User: A histidine lies among phenylalanines at a largely helical site on bacterial holo-[acyl-carrier-protein] synthase, and an antibody Fv is set against it.

The target sequence is MLGCDIIEIERIEKSILKFGDNFLKHILSDNEIVLYNKRGKKAEFAAGRFAAKEAVSKALGTGIGIDYRFTDIEILPNEHGKPYVYLKSQKKENIEISISHSRMNAVAVCIIKEAE

The starting Fv is VH: DVQLQESGPSLVKPSQTLSLTCSVTGDSLTIGFWSWIRKFPGNRLEYMGYVFYDGSAFYNPSLKSRISITRDTSKNQYYLDLNSVTTEDTATYYCANLLDDYWGQGTLVTVSA VL: DIVLTQSPATLSVTPGNSVSLSCRASQSVSNKLHWYQQKSHESPRLLIKFASESVSGIPSRFSGSGSGTDFTLSINSVETEDFGMYFCQQNSGDPLTFGGGTKLEIK

Co-folded model of the target and the binder:
Amino acid sequence: MLGCDIIEIERIEKSILKFGDNFLKHILSDNEIVLYNKRGKKAEFAAGRFAAKEAVSKALGTGIGIDYRFTDIEILPNEHGKPYVYLKSQKKENIEISISHSRMNAVAVCIIKEAE
Amino acid sequence: DVQLQESGPSLVKPSQTLSLTCSVTGDSLTIGFWSWIRKFPGNRLEYMGYVFYDGSAFYNPSLKSRISITRDTSKNQYYLDLNSVTTEDTATYYCANLLDDYWGQGTLVTVSA
Amino acid sequence: DIVLTQSPATLSVTPGNSVSLSCRASQSVSNKLHWYQQKSHESPRLLIKFASESVSGIPSRFSGSGSGTDFTLSINSVETEDFGMYFCQQNSGDPLTFGGGTKLEIK
């Protein structure tokens, strides 16, 4: 199962500038907000997570919605920096995610190795 | 360019549910606070609430037990349901995206027996 | 709720004169105060964002000032097209709130 997404970083940045934490709480879990703050409160971090969570939801075949909201999908690194996907706080080792960005866009690709 | 347009009944009886649709054209329903705002007779504006792209929502506490705002990304629409209306709910209802300053034309809804 | 008190409620002005409209917040909203114009039978239109920032397509005769709790919208040399309602709106606290409005009318 494969999913991907791309988002303009500027769209995320504009939302953060206008609505601040109220916007971030819709995109990022509490744990991810801690990480966002530690990494300098960068719009590309939030954009990368947005794209990653969209990619996960597409790979699951559900789309973002009632089954999984943005905050139900967490992408957190281990001690070595490798990202792991958590769905409703359950670690999903069969879900692999890769996030990249340029100056203007964030892109993410999700692969689910086992049919679900 | 993005356009928002409200549709729904112009007259609703007391105790019924007011249901409105906002149709978004010119772009996809995307990141933002897809809002409903109403203007009462006498020009008072009230922010009713929003739905976010992932279906999460915020409701003004003054309306919380009566209001539901939902969306359908496949139809590029979002919706207002306001339950148990009274004549005090008579207003012009706007759908809006305040991030980009997009407003619908507004639709007058009268609540009358 | 954060209450926005606008004064005066009605302002009568001869075209060509300048006016100032006041908005006072019940607690600090920092610079998260925005000004809207609404003419009869039209939707609100954003005039000034973040207290003083200009908006593309809005005439330069509109300007905003203030921060915290006290805000002013200034209109230099009012034109006949400027008559209508003016609202301030804050997004510092939930729920978002609007002021009661100032009606600008011809003297």

How do they meet?

Expert: All structures and binding effects here are computed estimates, which only experiments could confirm. Binder residues carry HC or LC for heavy or light chain, numbered sequentially along each, and unprefixed residues are the target's. That histidine, H26, hydrogen-bonds with HC Y50 and HC S56. The rest of the HC CDR-H2 loop reaches toward E54 and F70, while CDR-H3 and the LC lie around K18.

User: The first trial changes HC F to K at position 33 and G to Q at position 55. What happens?

Expert: The modelled interface deteriorates sharply, and the start remains the incumbent, the best design so far. HC F33 rests against F19, F23 and H26, and HC G55 grazes R69, but the variant cannot be placed reliably. A charge among those rings is plausibly costly, though neither substitution is tested alone.

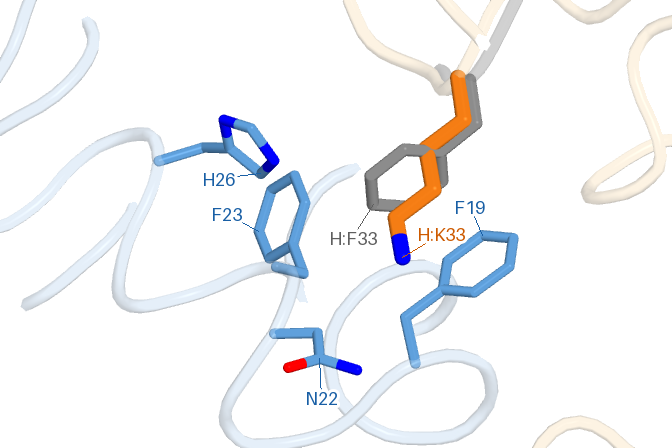
HC F to K at position 33 near target F19, F23 and H26, with the old side chain gray, the new one orange and target residues blue. These views use one predicted model apiece and draw its polar contacts as dashes; only those that persist from model to model count as bonds in the text.

User: What about HC F to S at position 33, Y to V at position 50 and L to P at position 99?

Expert: The modelled interface deteriorates. The binder shifts, with HC S33 hydrogen-bonding to S15 and HC V50 leaving H26 for F19. HC P99 keeps the leucine's partners, but HC F52 loses I27 and F70. Smaller side chains may let the binder slide off its hydrophobic footing.

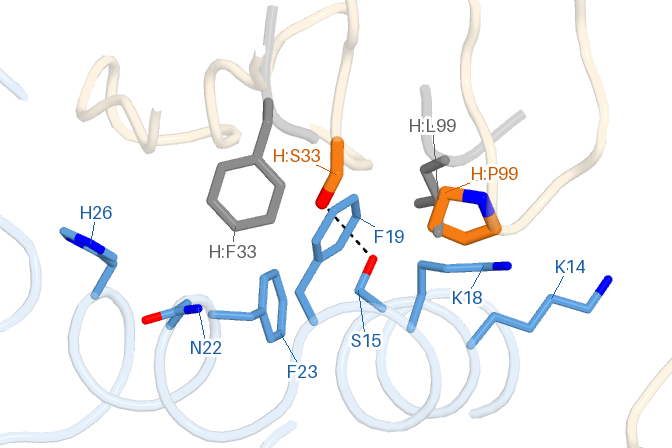
HC L to P at position 99 and F to S at position 33, with target S15, K18, F19 and H26.

User: And HC T to E at position 30 with D to Y at position 54?

Expert: This brings a large deterioration in the modelled interface. HC E30 gains a salt bridge to R11, but HC Y54 gives up the aspartate's hydrogen bond to the F70 backbone. It bonds to E54 instead, while HC Y53 loses both that bond and its packing on F70, suggesting the tyrosines compete for one spot.

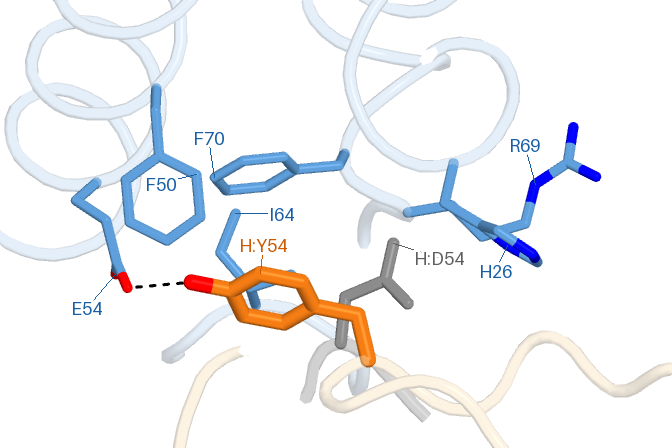
HC D to Y at position 54, with target F50, E54, I64 and F70.

User: How does HC F to L at position 33 fare with LC N to T at position 91?

Expert: The modelled interface improves, making this the incumbent. HC L33 keeps F19 while releasing F23 and H26. LC T91 preserves the hydrogen bond to the K18 backbone and adds packing on K18 and F19, as suits its methyl group. LC D94 also gains N22 and a salt bridge to K25. The pair may fit around F19 more comfortably, but the credit cannot be divided.

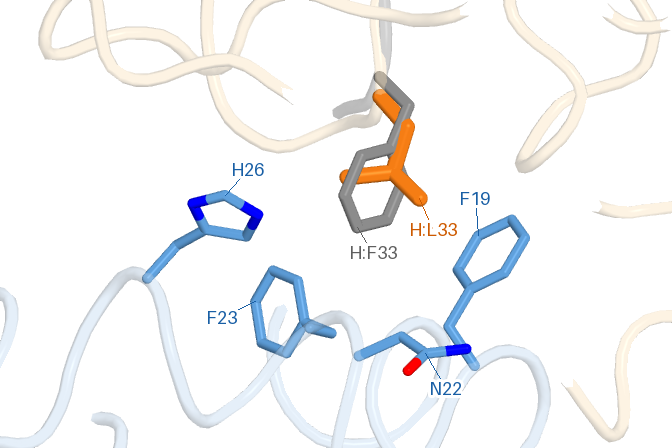
HC F to L at position 33, with target F19, F23 and H26.

User: Suppose the HC takes Y to N at position 50, F to W at position 52 and S to T at position 56?

Expert: The modelled interface deteriorates badly. HC N50 no longer reaches H26. HC W52 hydrogen-bonds to that histidine but lacks the phenylalanine's contacts with I27 and F70, and HC D54 loses its bond to the F70 backbone. HC T56 behaves like the serine, so the other substitutions are likelier causes.

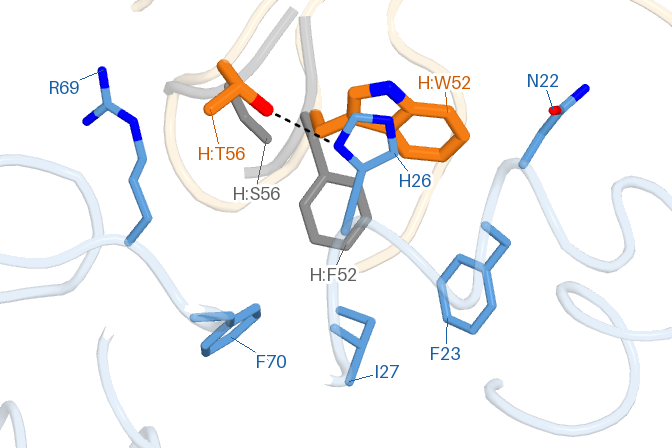
HC F to W at position 52 and S to T at position 56, with target H26, I27 and F70.

User: What follows from HC D to N at position 27, L to R at position 33 and Y to W at position 50?

Expert: A plain deterioration of the modelled interface. HC N27 loses a faint contact with R11, and HC R33 still lies against F19, now bringing a charge to a nonpolar surface. HC W50 packs on H26 without the tyrosine's hydrogen bond, hinting that a ring alone is insufficient.

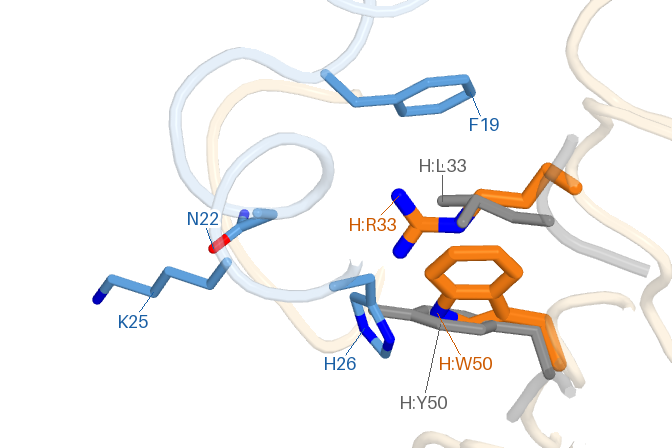
HC Y to W at position 50 and L to R at position 33, with target F19 and H26.

User: Take HC L to S at position 99, with LC S to G at position 92 and L to P at position 96.

Expert: The modelled interface is essentially unchanged, so the incumbent stays. HC S99 trades the leucine's packing on K14, K18 and F19 for a hydrogen bond to S15, and HC D27 gains a salt bridge to R11. The LC positions make only glancing contacts to begin with. Gains and losses may simply cancel.

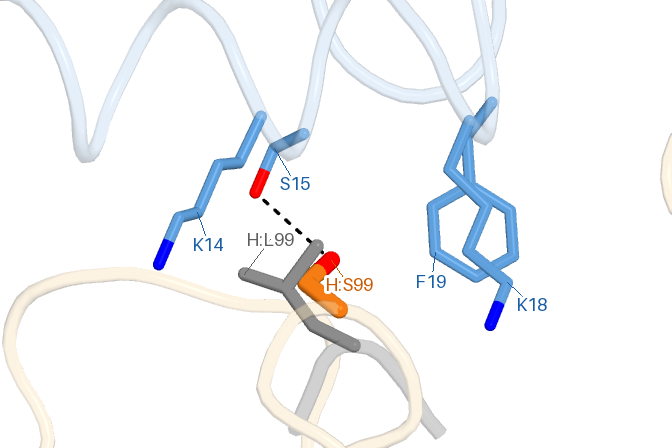
HC L to S at position 99, with target K14, S15, K18 and F19.

User: And HC D to E at position 100, with LC K to H at position 32 and D to Y at position 94?

Expert: The modelled interface holds about level, and the incumbent stands. Salt bridges from HC D100 to K14 and LC D94 to K25 disappear. In exchange, LC H32 and LC Y94 hydrogen-bond to the backbones of L17 and F19, respectively, which may compensate.

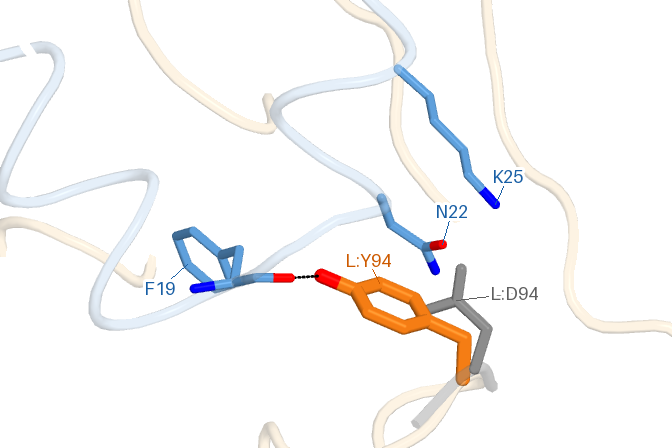
LC D to Y at position 94, with target F19, N22 and K25.

User: What of HC I to V at position 31 and L to T at position 99, plus LC D to L at position 94?

Expert: Here the modelled interface improves, and these substitutions join the incumbent. HC V31 keeps I7, I12, F23 and F50 and adds R11. HC T99 releases K18 and F19 but hydrogen-bonds to S15 while still packing on K14. LC L94 retains only packing on N22. Elsewhere, HC L33 reaches F23, HC D27 pairs with R11 and HC R71 bonds to the I64 backbone. The shorter HC side chains may allow closer seating, though no substitution is isolated.

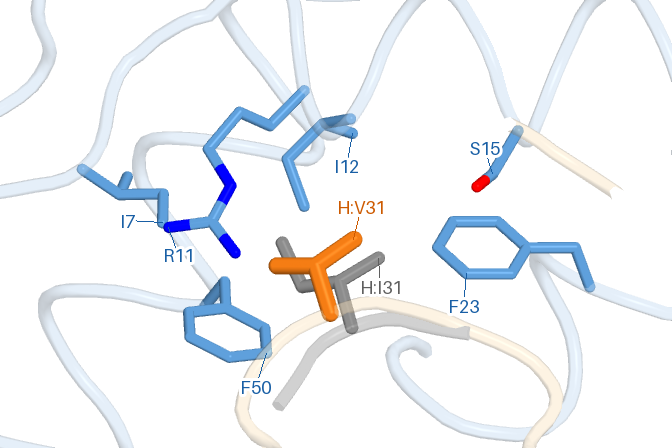
HC I to V at position 31, with target I7, R11, I12, F23 and F50.

User: How about HC L to Y at position 33 and D to G at position 54?

Expert: The modelled interface deteriorates markedly. HC Y33 adds H26 and hydrogen bonds to the backbones of N22 and F23. However, HC G54 loses the aspartate's bond to the F70 backbone and barely brushes I64, and HC V31 loses I7. The tyrosine's additions apparently cannot offset these losses.

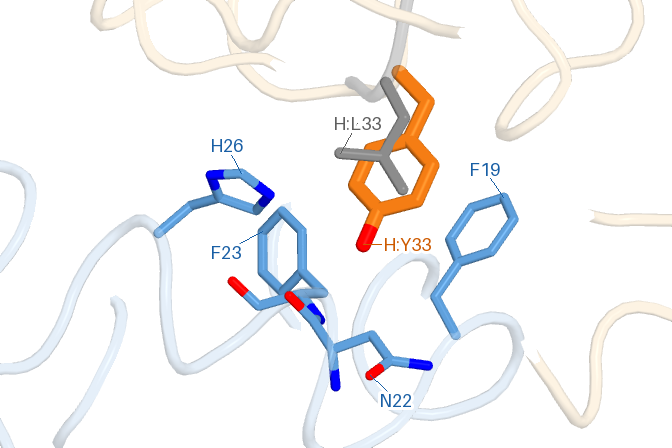
HC L to Y at position 33, with target F19, N22, F23 and H26.

User: Consider HC L to E at position 33, Y to N at position 53 and L to N at position 98.

Expert: A steep deterioration follows in the modelled interface. HC E33 loses F23 and sets a charge against F19. HC N53 still hydrogen-bonds to E54 but lacks the tyrosine's packing on E54 and I64. HC N98 keeps its bond to K18, which comes from the binder's backbone. Poorer nonpolar packing is a plausible cause.

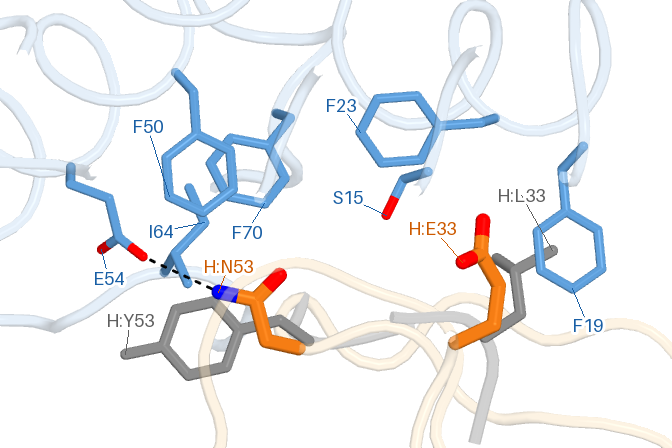
HC Y to N at position 53 and L to E at position 33, with target F19, F23, E54 and I64.

User: What does HC Y to I at position 50 do alongside G to S at position 55?

Expert: The modelled interface deteriorates severely. HC I50 has no lasting target contact, HC S55 only skims G65, and HC F52 loses F23 and I27. The tyrosine's hold on H26 may help position the neighbouring loop.

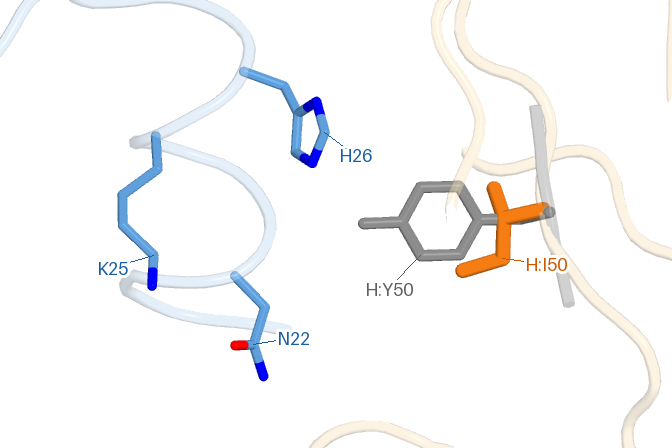
HC Y to I at position 50, with target N22, K25 and H26.

User: And HC G to N at position 32 with D to P at position 54?

Expert: The modelled interface deteriorates here too. HC P54 keeps I64 and F70 but loses R69 and cannot make the aspartate's hydrogen bond. HC N32 contributes only faint contacts, while HC V31 loses I12 and F23, perhaps because replacing the glycine reshapes its loop.

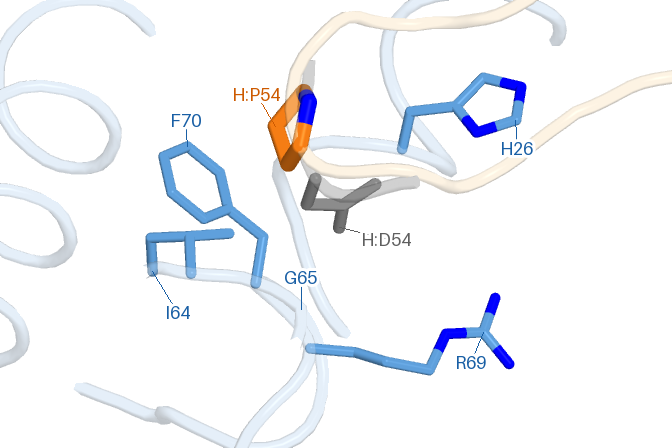
HC D to P at position 54, with target I64, R69 and F70.

User: What if the HC has L to N at position 33 and Y to G at position 53?

Expert: The result is a deterioration of the modelled interface. HC N33 loses firm packing on F19 and F23, HC G53 abandons E54 and F70, and HC V31 slips from I7, I12 and F23. The contacts do not explain why this costs less than the trial with HC E33 and HC N53.

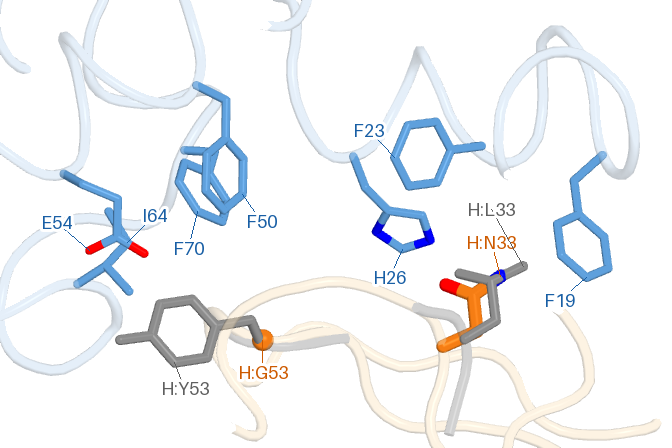
HC Y to G at position 53 and L to N at position 33, with target F19, F23, E54 and F70.

User: How does HC F to K at position 52 fare with LC F to Y at position 50?

Expert: The modelled interface deteriorates greatly. The binder adopts a different pose, with HC K52 salt-bridging to E54 and LC Y50 bonding to the I66 backbone. Gone are HC F52's packing on F23, H26, I27 and F70 and LC F50's on L17 and K18. Lysine probably cannot replace a ring in that mostly hydrophobic cluster.

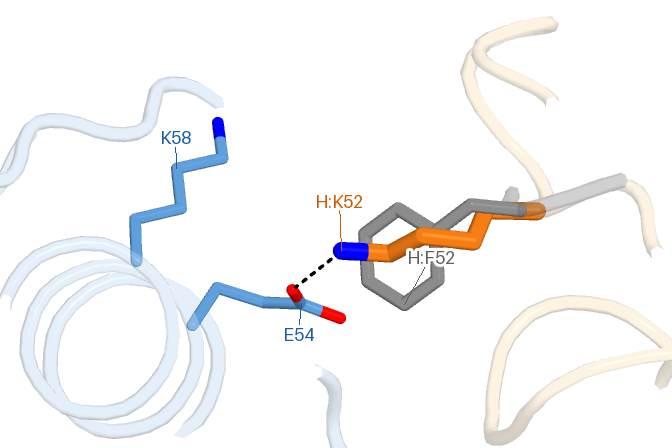
HC F to K at position 52, with the old binder overlaid on the new pose near target E54 and K58.

User: And HC T to H at position 99 and D to L at position 100, with LC L to Y at position 94?

Expert: The modelled interface deteriorates heavily. HC H99 still bonds to S15 and adds R11, and LC Y94 stays on N22. HC L100 loses the K14 salt bridge, and HC L33 leaves F23. That bridge also vanishes in the neutral trial with HC E100, so its loss may be only part of the explanation.

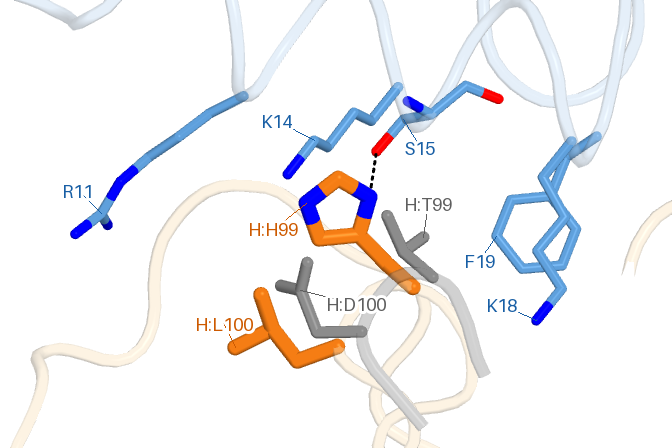
HC T to H at position 99 and D to L at position 100, with target R11, K14 and S15.

User: Which design is best overall?

Expert: The incumbent carrying HC V31, HC L33, HC T99, LC T91 and LC L94. Its modelled interface improves greatly on the start, and its pose is confidently predicted.

Its sequence is VH: DVQLQESGPSLVKPSQTLSLTCSVTGDSLTVGLWSWIRKFPGNRLEYMGYVFYDGSAFYNPSLKSRISITRDTSKNQYYLDLNSVTTEDTATYYCANLTDDYWGQGTLVTVSA VL: DIVLTQSPATLSVTPGNSVSLSCRASQSVSNKLHWYQQKSHESPRLLIKFASESVSGIPSRFSGSGSGTDFTLSINSVETEDFGMYFCQQTSGLPLTFGGGTKLEIK

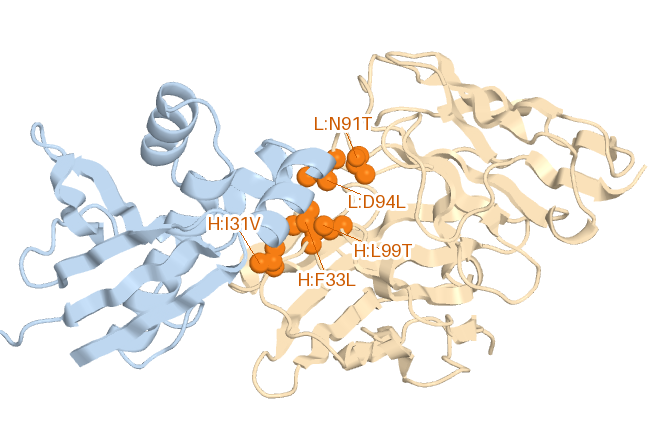
The whole final complex, with the target pale blue, the binder pale orange and side chains that differ from the start as orange spheres.

User: What does this target want from a binder?

Expert: The predictions favor HC Y50 packing and hydrogen-bonding at H26, HC F52 in the hydrophobic cluster beside it, HC Y53 reaching E54, and HC D54 bonding to the F70 backbone. Every trial replacing any of these deteriorates, though always alongside other substitutions.

They also favor compact aliphatic side chains at HC 31 and HC 33 against the target's phenylalanines, and threonines at HC 99 and LC 91 that combine packing with hydrogen bonds to S15 and the K18 backbone. Acidic HC D27 and HC D100 suit R11 and K14, while LC 94 appears tolerant. The predictions argue against charged or polar residues at HC 33, and against new hydrogen bonds or salt bridges gained at the expense of the packing around F23, H26 and F70.